# Mutations in a nanobody against a Parvicella tangerina DUF3850 protein

The binder covers a surface of hydrophobic strand residues bordered by loops bearing tyrosines and acidic side chains. The target is a DUF3850 domain-containing protein from Parvicella tangerina, possibly one domain of it. All structures and binding effects here, however plausible, are computed rather than measured.

Target sequence: MAINKLILISTLVLLYSAYFTQNKSCRIECSSFREGRFVVNRGLENEIIIARSKLYQKDISEEGSELYKIIKVDSCDCYYEMILNSTNNSNSEEKFNEEILVGRIIRIEESYYVMRMSYKSNEDYYLDVEVHRIE

Starting nanobody: QVQLVESGGGSVQAGGSLRLSCAASGVTVSTHNMGWFRQAPGKQREFVAAILPTDDRTYYADSVKGRFTITRDNAKNTMYLQMDSLKPEDTAVYYCNALHLMRIRPNPKYWGQGTQVTVSS

Co-folded model of the target and the binder:
């Protein structure tokens, strides 16, 4: 009787530890930001509305819009790779840029998250952007 | 309307210094990713330096690291590029820009006339 209880307790502890270790593989859990509508610089002249779905992210500003195809997301929904799919901005330089854009959620605050934006080919140059949910 | 006006260019001998200014109107320097670019004759425009809005983090092209310093004065709504130890290879027209928030690249509608920097050996 005492040995069976010790074996059961040890098994439950091992299962709990394995489960807990698996859940700790994500430093940050970003799944609540995987899809939705967001805003950067709300109310300012450089405001951007972001509409994110499973396969696409659309960035909308007074200057036009850009549609990105999401080609990779990590298991924690914190790391994104995307490529420009289309634009209605009249900037011909952007039409020929097929570099992979990287977005990494590096911090979550109560009312916003911080995304680190860079190109995959040169991650030494990055910008940190505060992103607020609106839906 | 956004206007960015560059000034402070000129001619100097190699090893000299210049400070460029970017006076902004219609855009708030403290809330934008701001950057400097340059274009030498016959070459494409290239990135020089950038400064972030929230923590003043800075980035530099490898060719200027340790020689150039980007700063801003929020009260004057002005960005600066301090250029030290200038080389003839730094000869170019210098432009400032307010970068796209989600991309590290210039916004093409904000290009101004630029300011000429000429470094003679």
């Amino acid at each position: 009787m005492a040995i069976n209880k010790l074996i059961l307790i040890s098994t439950l502890v091992l299962l709990y530890s394995a489960y807990f270790t698996q859940n700790k593989s994500c430093r940050i859990e970003c799944s609540s930001f995987r899809e939705g509508r967001f805003v950067v610089n709300r109310g300012l002249e450089n405001e951007i509305i972001i509409a994110r779905s499973k396969l696409y992210q659309k960035d909308i500003s007074e200057e036009g819009s850009e549609l990105y195809k999401i080609i990779k997301v990590d298991s924690c929904d914190c790391y994104y790779e995307m490529i420009l799919n289309s634009t209605n901005n009249s900037n011909s330089e952007e039409k020929f840029n097929e570099e992979i854009l990287v977005g990494r959620i590096i911090r979550i605050e109560e009312s916003y998250y911080v995304m680190r934006m860079s190109y995959k080919s040169n991650e030494d140059y990055y910008l940190d952007v505060e992103v607020h949910r609106i839906e | 309307q956004v206007q960015l006006v560059e000034s402070g260019g000129g001619s100097v001998q190699a090893g000299g210094s210049l400070r460029l200014s970017c006076a902004a109107s219609g855009v708030t320097v403290s809330t934008h990713n701001m950057g400097w670019f340059r274009q030498a004759p016959g070459k494409q425009r290239e990135f020089v330096a950038a400064i972030l809005p929230t923590d003043d983090r800075t980035y530099y092209a490898d060719s200027v690291k340790g020689r150039f310093t980007i700063t801003r004065d929020n009260a004057k709504n002005t960005m600066y590029l301090q250029m030290d130890s200038l080389k003839p290879e730094d000869t170019a027209v210098y432009y400032c820009n307010a970068l796209h928030l989600m991309r590290i690249r210039p916004n093409p509608k904000y290009w101004g006339q630029g300011t000429q920097v000429t470094v003679s050996s």

Numbering is sequential along each chain. Mutated residues belong to the binder, and their contact partners to the target. Each mutant is made from and compared with the template, the best design so far.

## Lysine in place of Arg103

Arg103, in CDR3, forms salt bridges with Glu66 and Glu94. Against the template, lysine here likely ties on binding. It keeps the Glu66 bridge, loses Glu94 and packs against Tyr68, suggesting that either long, positive side chain serves. Arginine stays.

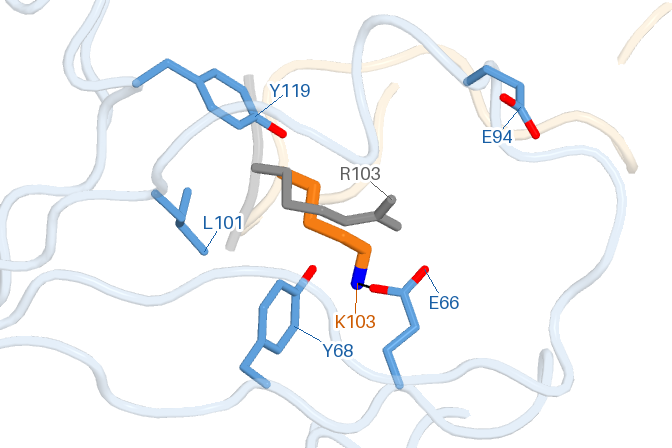
Lysine (orange) in place of Arg103 (gray), with target Glu66, Tyr68 and Glu94 (blue). Here and below, any dashes link polar atoms that lie close in one sampled model; the text counts only contacts that most of the models share.

## Serine in place of Thr31, lysine in place of Tyr110

Thr31 in CDR1 rests against Leu44, and Tyr110 in CDR3 hydrogen-bonds to Glu63. The pair is best viewed as neutral for predicted binding and is not kept. Both contacts go, perhaps offset by a new hydrogen bond from the Ser31 backbone to Asn46.

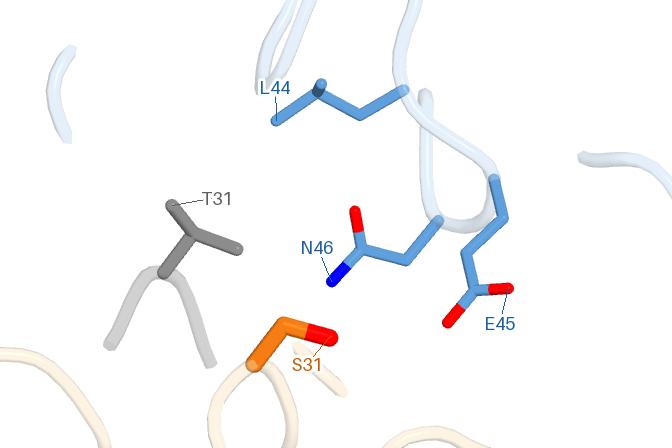
Serine in place of Thr31, with target Leu44, Glu45 and Asn46.

## Lysine in place of Tyr59, aspartate in place of Asn107

Tyr59 in CDR2 lies against Tyr125 and hydrogen-bonds to the Tyr126 backbone; Asn107 in CDR3 hydrogen-bonds to Glu63. So mutated, the binder is predicted to bind less readily. The complex cannot be modelled reliably, so blaming the lost ring or an acid near Glu63 is conjecture.

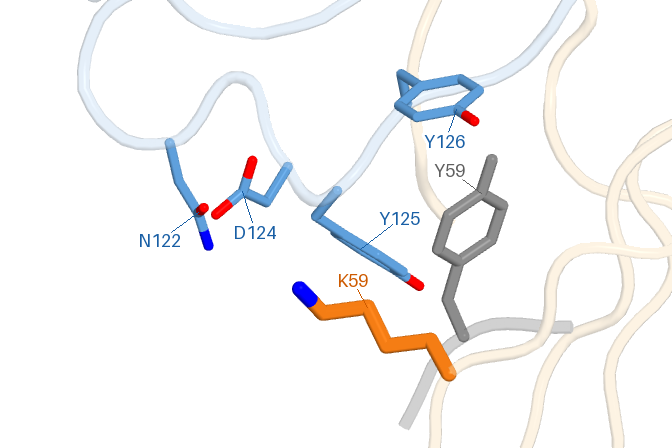
Lysine in place of Tyr59, with target Asp124, Tyr125 and Tyr126.

## Glutamine in place of Lys109

Lys109, in CDR3, only grazes Glu63. For predicted binding, glutamine is beneficial, and this mutant becomes the template. The shorter amide hydrogen-bonds to Glu63, while binder Arg103 gains contacts with target Tyr68, Leu101 and Tyr119. Both changes may contribute.

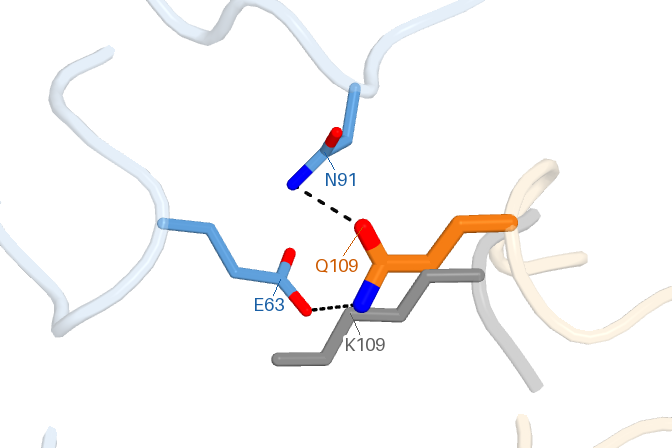
Glutamine in place of Lys109, with target Glu63 and Asn91.

## Asparagine in place of His32

His32, in CDR1, packs against Glu45 and Asn46 and hydrogen-bonds to the latter. If asparagine is introduced, binding is expected to weaken. Asn32 hydrogen-bonds to both, but the ring's packing goes, as does a salt bridge from binder Arg57 to Asp128. The cost may lie partly away from the mutation.

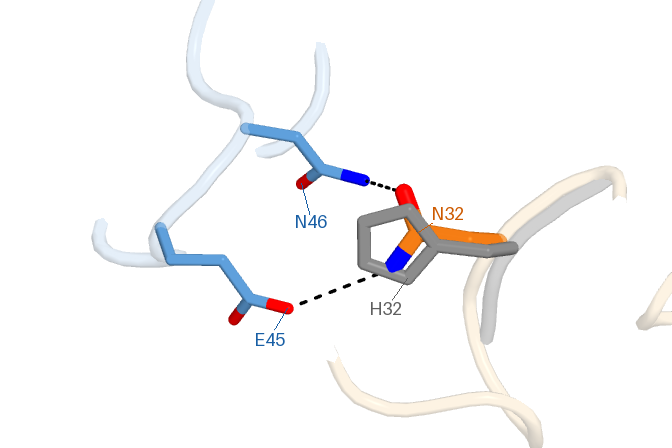
Asparagine in place of His32, with target Glu45 and Asn46.

## Asparagine in place of Thr31, methionine in place of Tyr59

Thr31 now just brushes Asn46, while Tyr59 contacts Tyr125 and Tyr126. Against the template, this mutant likely loses heavily on binding. Its placement on the target is too uncertain to interpret, and the two effects cannot be separated.

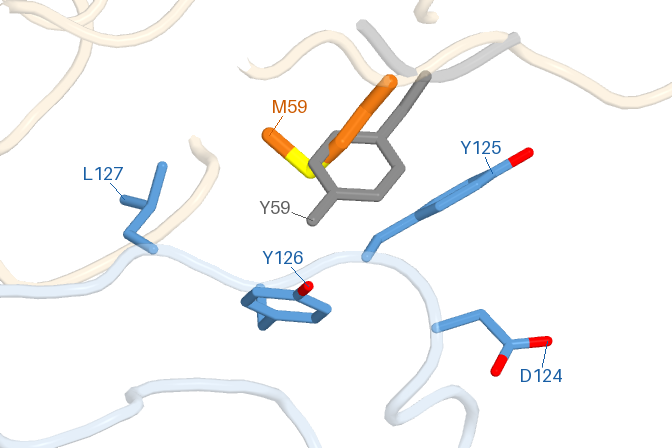
Methionine in place of Tyr59, with target Asp124, Tyr125 and Tyr126.

## Asparagine in place of His32, valine in place of Pro53

His32 contacts Glu45 and Asn46; Pro53, in CDR2, has no stable partner. Together the mutations amount to a predicted upgrade to binding, and both enter the template. Asn32 again hydrogen-bonds to both residues, and Val53 makes no lasting contact. Since Asn32 alone is unfavorable, valine makes the difference in this background. Contacts do not explain why, though removing proline may relax the loop.

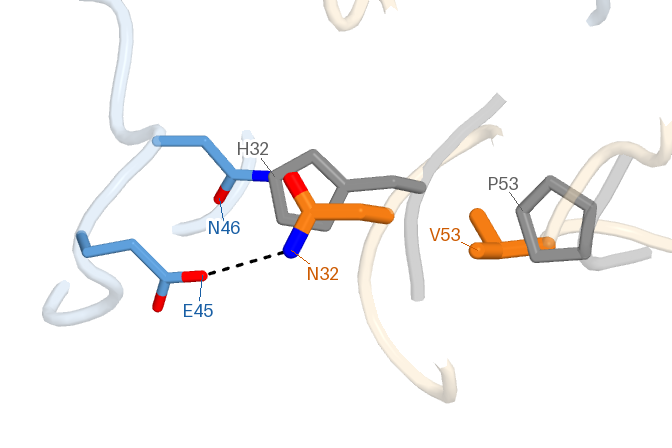
Asparagine in place of His32 and valine in place of Pro53, with target Glu45 and Asn46.

## Methionine in place of Ile104, histidine in place of Tyr110

In this template, Ile104 of CDR3 packs against Tyr125, and Tyr110 scarcely reaches Glu63. With both mutations, the binder is predicted to bind far more readily, and both are carried forward. Met104 contacts Met117, Ser118, Tyr119, Tyr125, Tyr126 and Leu127, and its backbone hydrogen-bonds to Tyr125. His110 hydrogen-bonds to Glu63. Flexible, unbranched methionine plausibly fits this largely hydrophobic patch better, but neither mutation is tested alone.

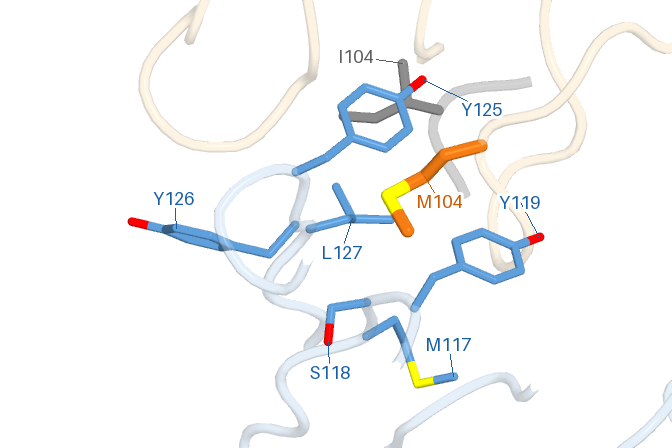
Methionine in place of Ile104, with target Met117, Tyr119, Tyr125 and Leu127.

## Lysine in place of Leu52

Leu52, in CDR2, sits against Tyr125. For predicted binding, lysine is strongly detrimental. It lies against Leu127 instead, and binder Thr54 and Tyr59 lose their hydrogen bonds to the Asp128 and Asp124 backbones. A charge probably suits this nonpolar spot poorly.

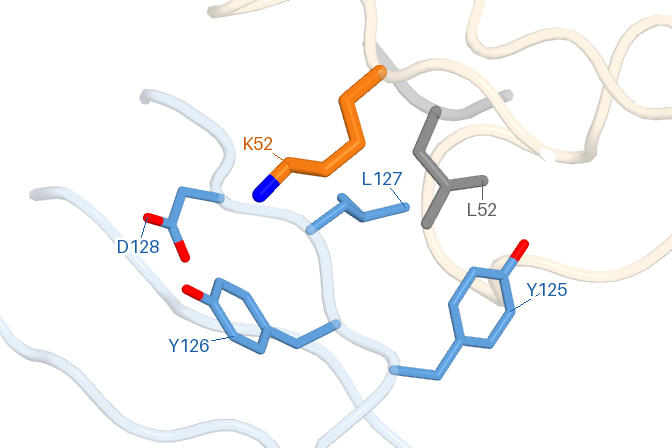
Lysine in place of Leu52, with target Tyr125, Leu127 and Asp128.

## Glycine in place of Tyr59

Tyr59 now packs against Asp124 and Tyr125 and hydrogen-bonds to the Asp124 backbone. If glycine is introduced, binding is expected to weaken sharply. Gly59 hardly reaches Tyr125, and binder Met104 loses that residue too. The tyrosine apparently both grips this target loop and supports the neighboring CDR3 contact.

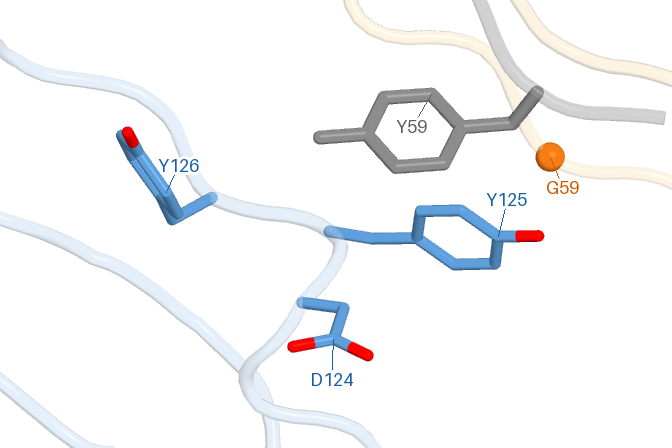
Glycine in place of Tyr59, with target Asp124, Tyr125 and Tyr126.

## Serine in place of Leu52

Leu52 presents a nonpolar surface to Tyr125. Against the template, serine likely loses by a wide margin on binding. It only skims Leu127 and Asp128, and binder Tyr59 releases Asp124. Taken with the lysine mutant, this suggests a need for hydrophobic bulk.

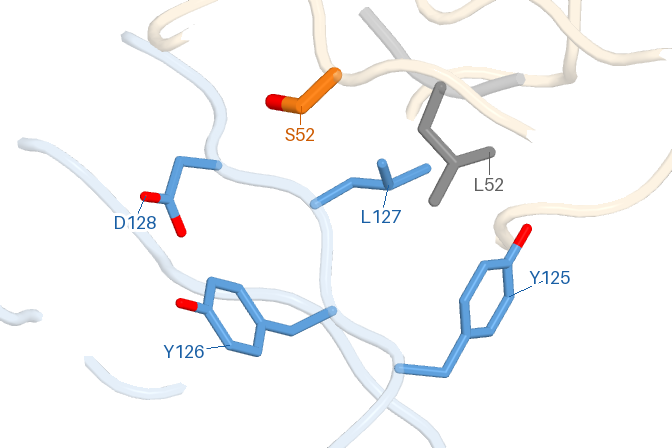
Serine in place of Leu52, with target Tyr125, Leu127 and Asp128.

## Arginine in place of Thr54, asparagine in place of Arg103

Thr54, in CDR2, hydrogen-bonds to the Asp128 backbone. Arg103 pairs with Glu66, packs against Tyr68 and Phe96, and bonds through its backbone to Tyr119. The mutations represent a major predicted downgrade to binding. Arg54 forms a salt bridge with Glu130, and Asn103 touches only target Leu101. The new bridge apparently cannot repay the losses at the two sites.

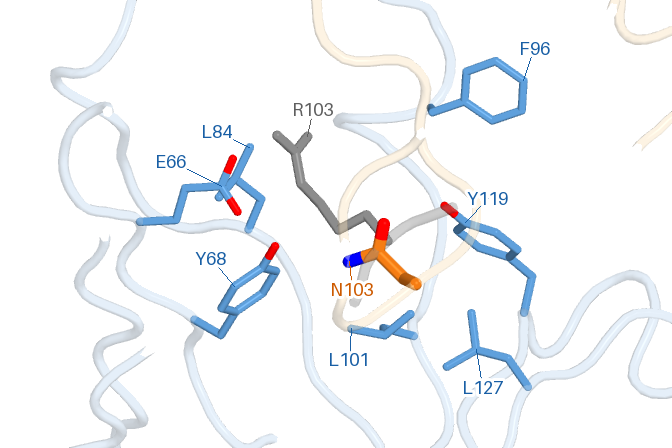
Asparagine in place of Arg103, with target Glu66, Tyr68, Phe96 and Leu101.

## Glycine in place of Arg103, tyrosine in place of His110

Arg103 engages Glu66, Tyr68, Phe96 and Tyr119, while His110 hydrogen-bonds to Glu63. Thus altered, the binder is predicted to bind much less readily. Gly103 keeps only the backbone bond to Tyr119, although binder Arg105 takes over Glu66. Tyr110 still bonds to Glu63, so the missing arginine is the likelier, though unproven, cause.

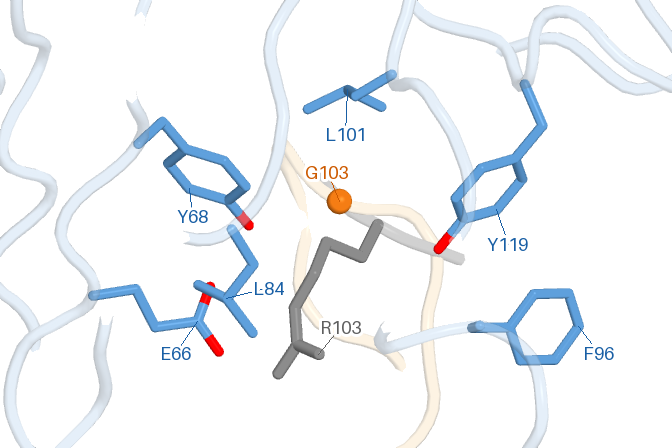
Glycine in place of Arg103, with target Glu66, Tyr68, Phe96 and Tyr119.

## Tyrosine in place of Arg57, histidine in place of Gln109

Arg57, in CDR2, packs against and hydrogen-bonds to Tyr126; Gln109 now rests on Glu63. For predicted binding, the combination is highly detrimental. His109 preserves its contact, whereas Tyr57 finds no stable partner and neighboring CDR2 contacts loosen. This points to position 57 without isolating it.

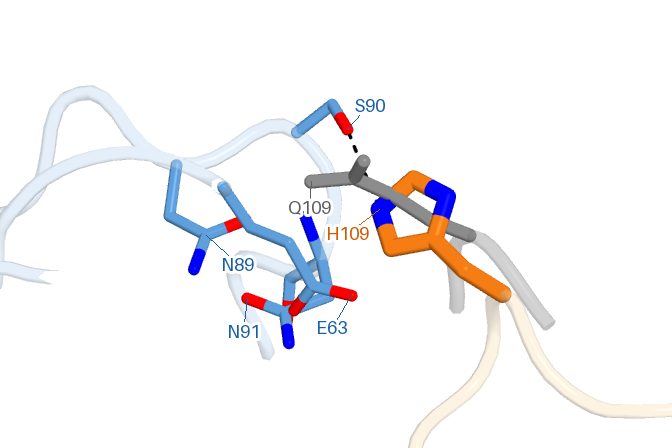
Histidine in place of Gln109, with target Glu63 and Asn91.

## Isoleucine in place of Tyr59, aspartate in place of Asn107

Tyr59 holds Asp124 and Tyr125, and Asn107 hydrogen-bonds to Glu63. If both mutations are introduced, binding is expected to weaken greatly. Ile59 still touches Tyr125 but has no hydroxyl to offer Asp124, and Asp107 sets a negative charge beside Glu63. Either could be responsible.

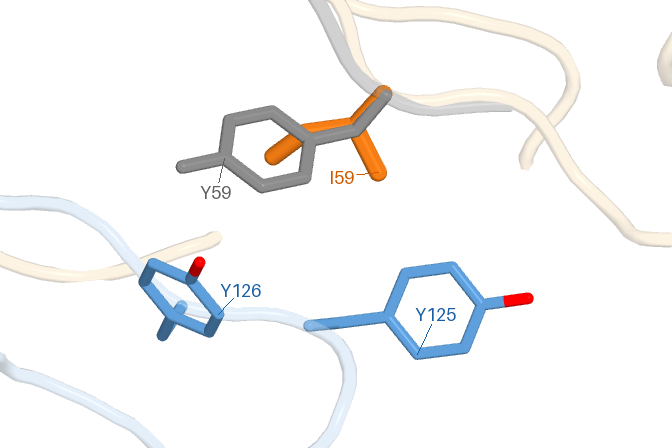
Isoleucine in place of Tyr59, with target Tyr125 and Tyr126 and the old binder overlaid on the new pose.

## Isoleucine in place of Arg105

Arg105, in CDR3, forms a salt bridge with Glu99 and packs against Tyr119. Against the template, isoleucine likely loses badly on binding. It contacts Tyr68 and Tyr119, but the bridge disappears and the binder shifts on the target. Nonpolar packing seems a poor substitute for this charge pair.

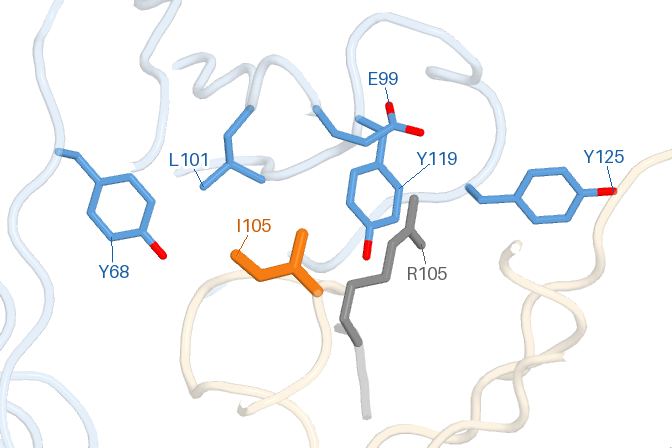
Isoleucine in place of Arg105, with target Tyr68, Glu99 and Tyr119.

## The final design and what the target favors

The best design carries Asn32, Val53, Met104, Gln109 and His110. Its interface is modelled with confidence, and it is predicted to bind far better than the starting nanobody.

Final sequence: QVQLVESGGGSVQAGGSLRLSCAASGVTVSTNNMGWFRQAPGKQREFVAAILVTDDRTYYADSVKGRFTITRDNAKNTMYLQMDSLKPEDTAVYYCNALHLMRMRPNPQHWGQGTQVTVSS

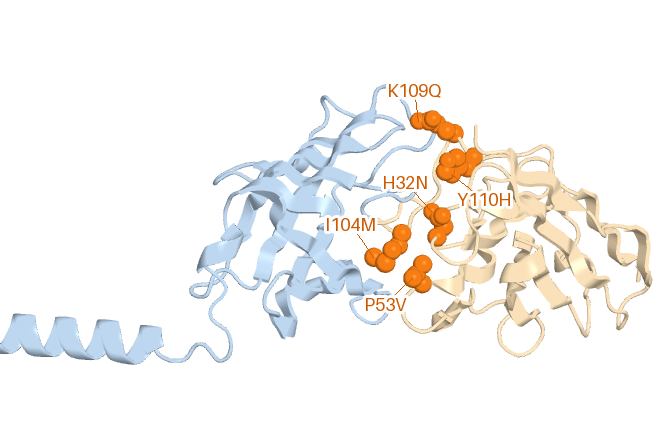
The final complex, with the target pale blue, the binder pale orange and the mutated side chains as orange spheres.

The predictions favor a hydrophobic CDR3 core, with binder Leu101, Met102 and Met104 covering target Ile48, Met117, Tyr119, Leu127 and Val129. Long, positive side chains at binder positions 103 and 105 meet Glu66 and Glu99, while neutral hydrogen-bond donors at 107 and 110, alongside Gln109, suit Glu63. In CDR2, Leu52, Thr54, Arg57 and Tyr59 hold the target stretch from Asp124 to Asp128. In CDR1, Asn32 bonds to Glu45 and Asn46 but is favored only together with Val53.

The predictions most clearly disfavor lysine or serine at 52, glycine at 59 and isoleucine at 105. Paired mutations also caution against other replacements of Tyr59, short side chains at 103, loss of Thr54 or Arg57, and an acid facing Glu63.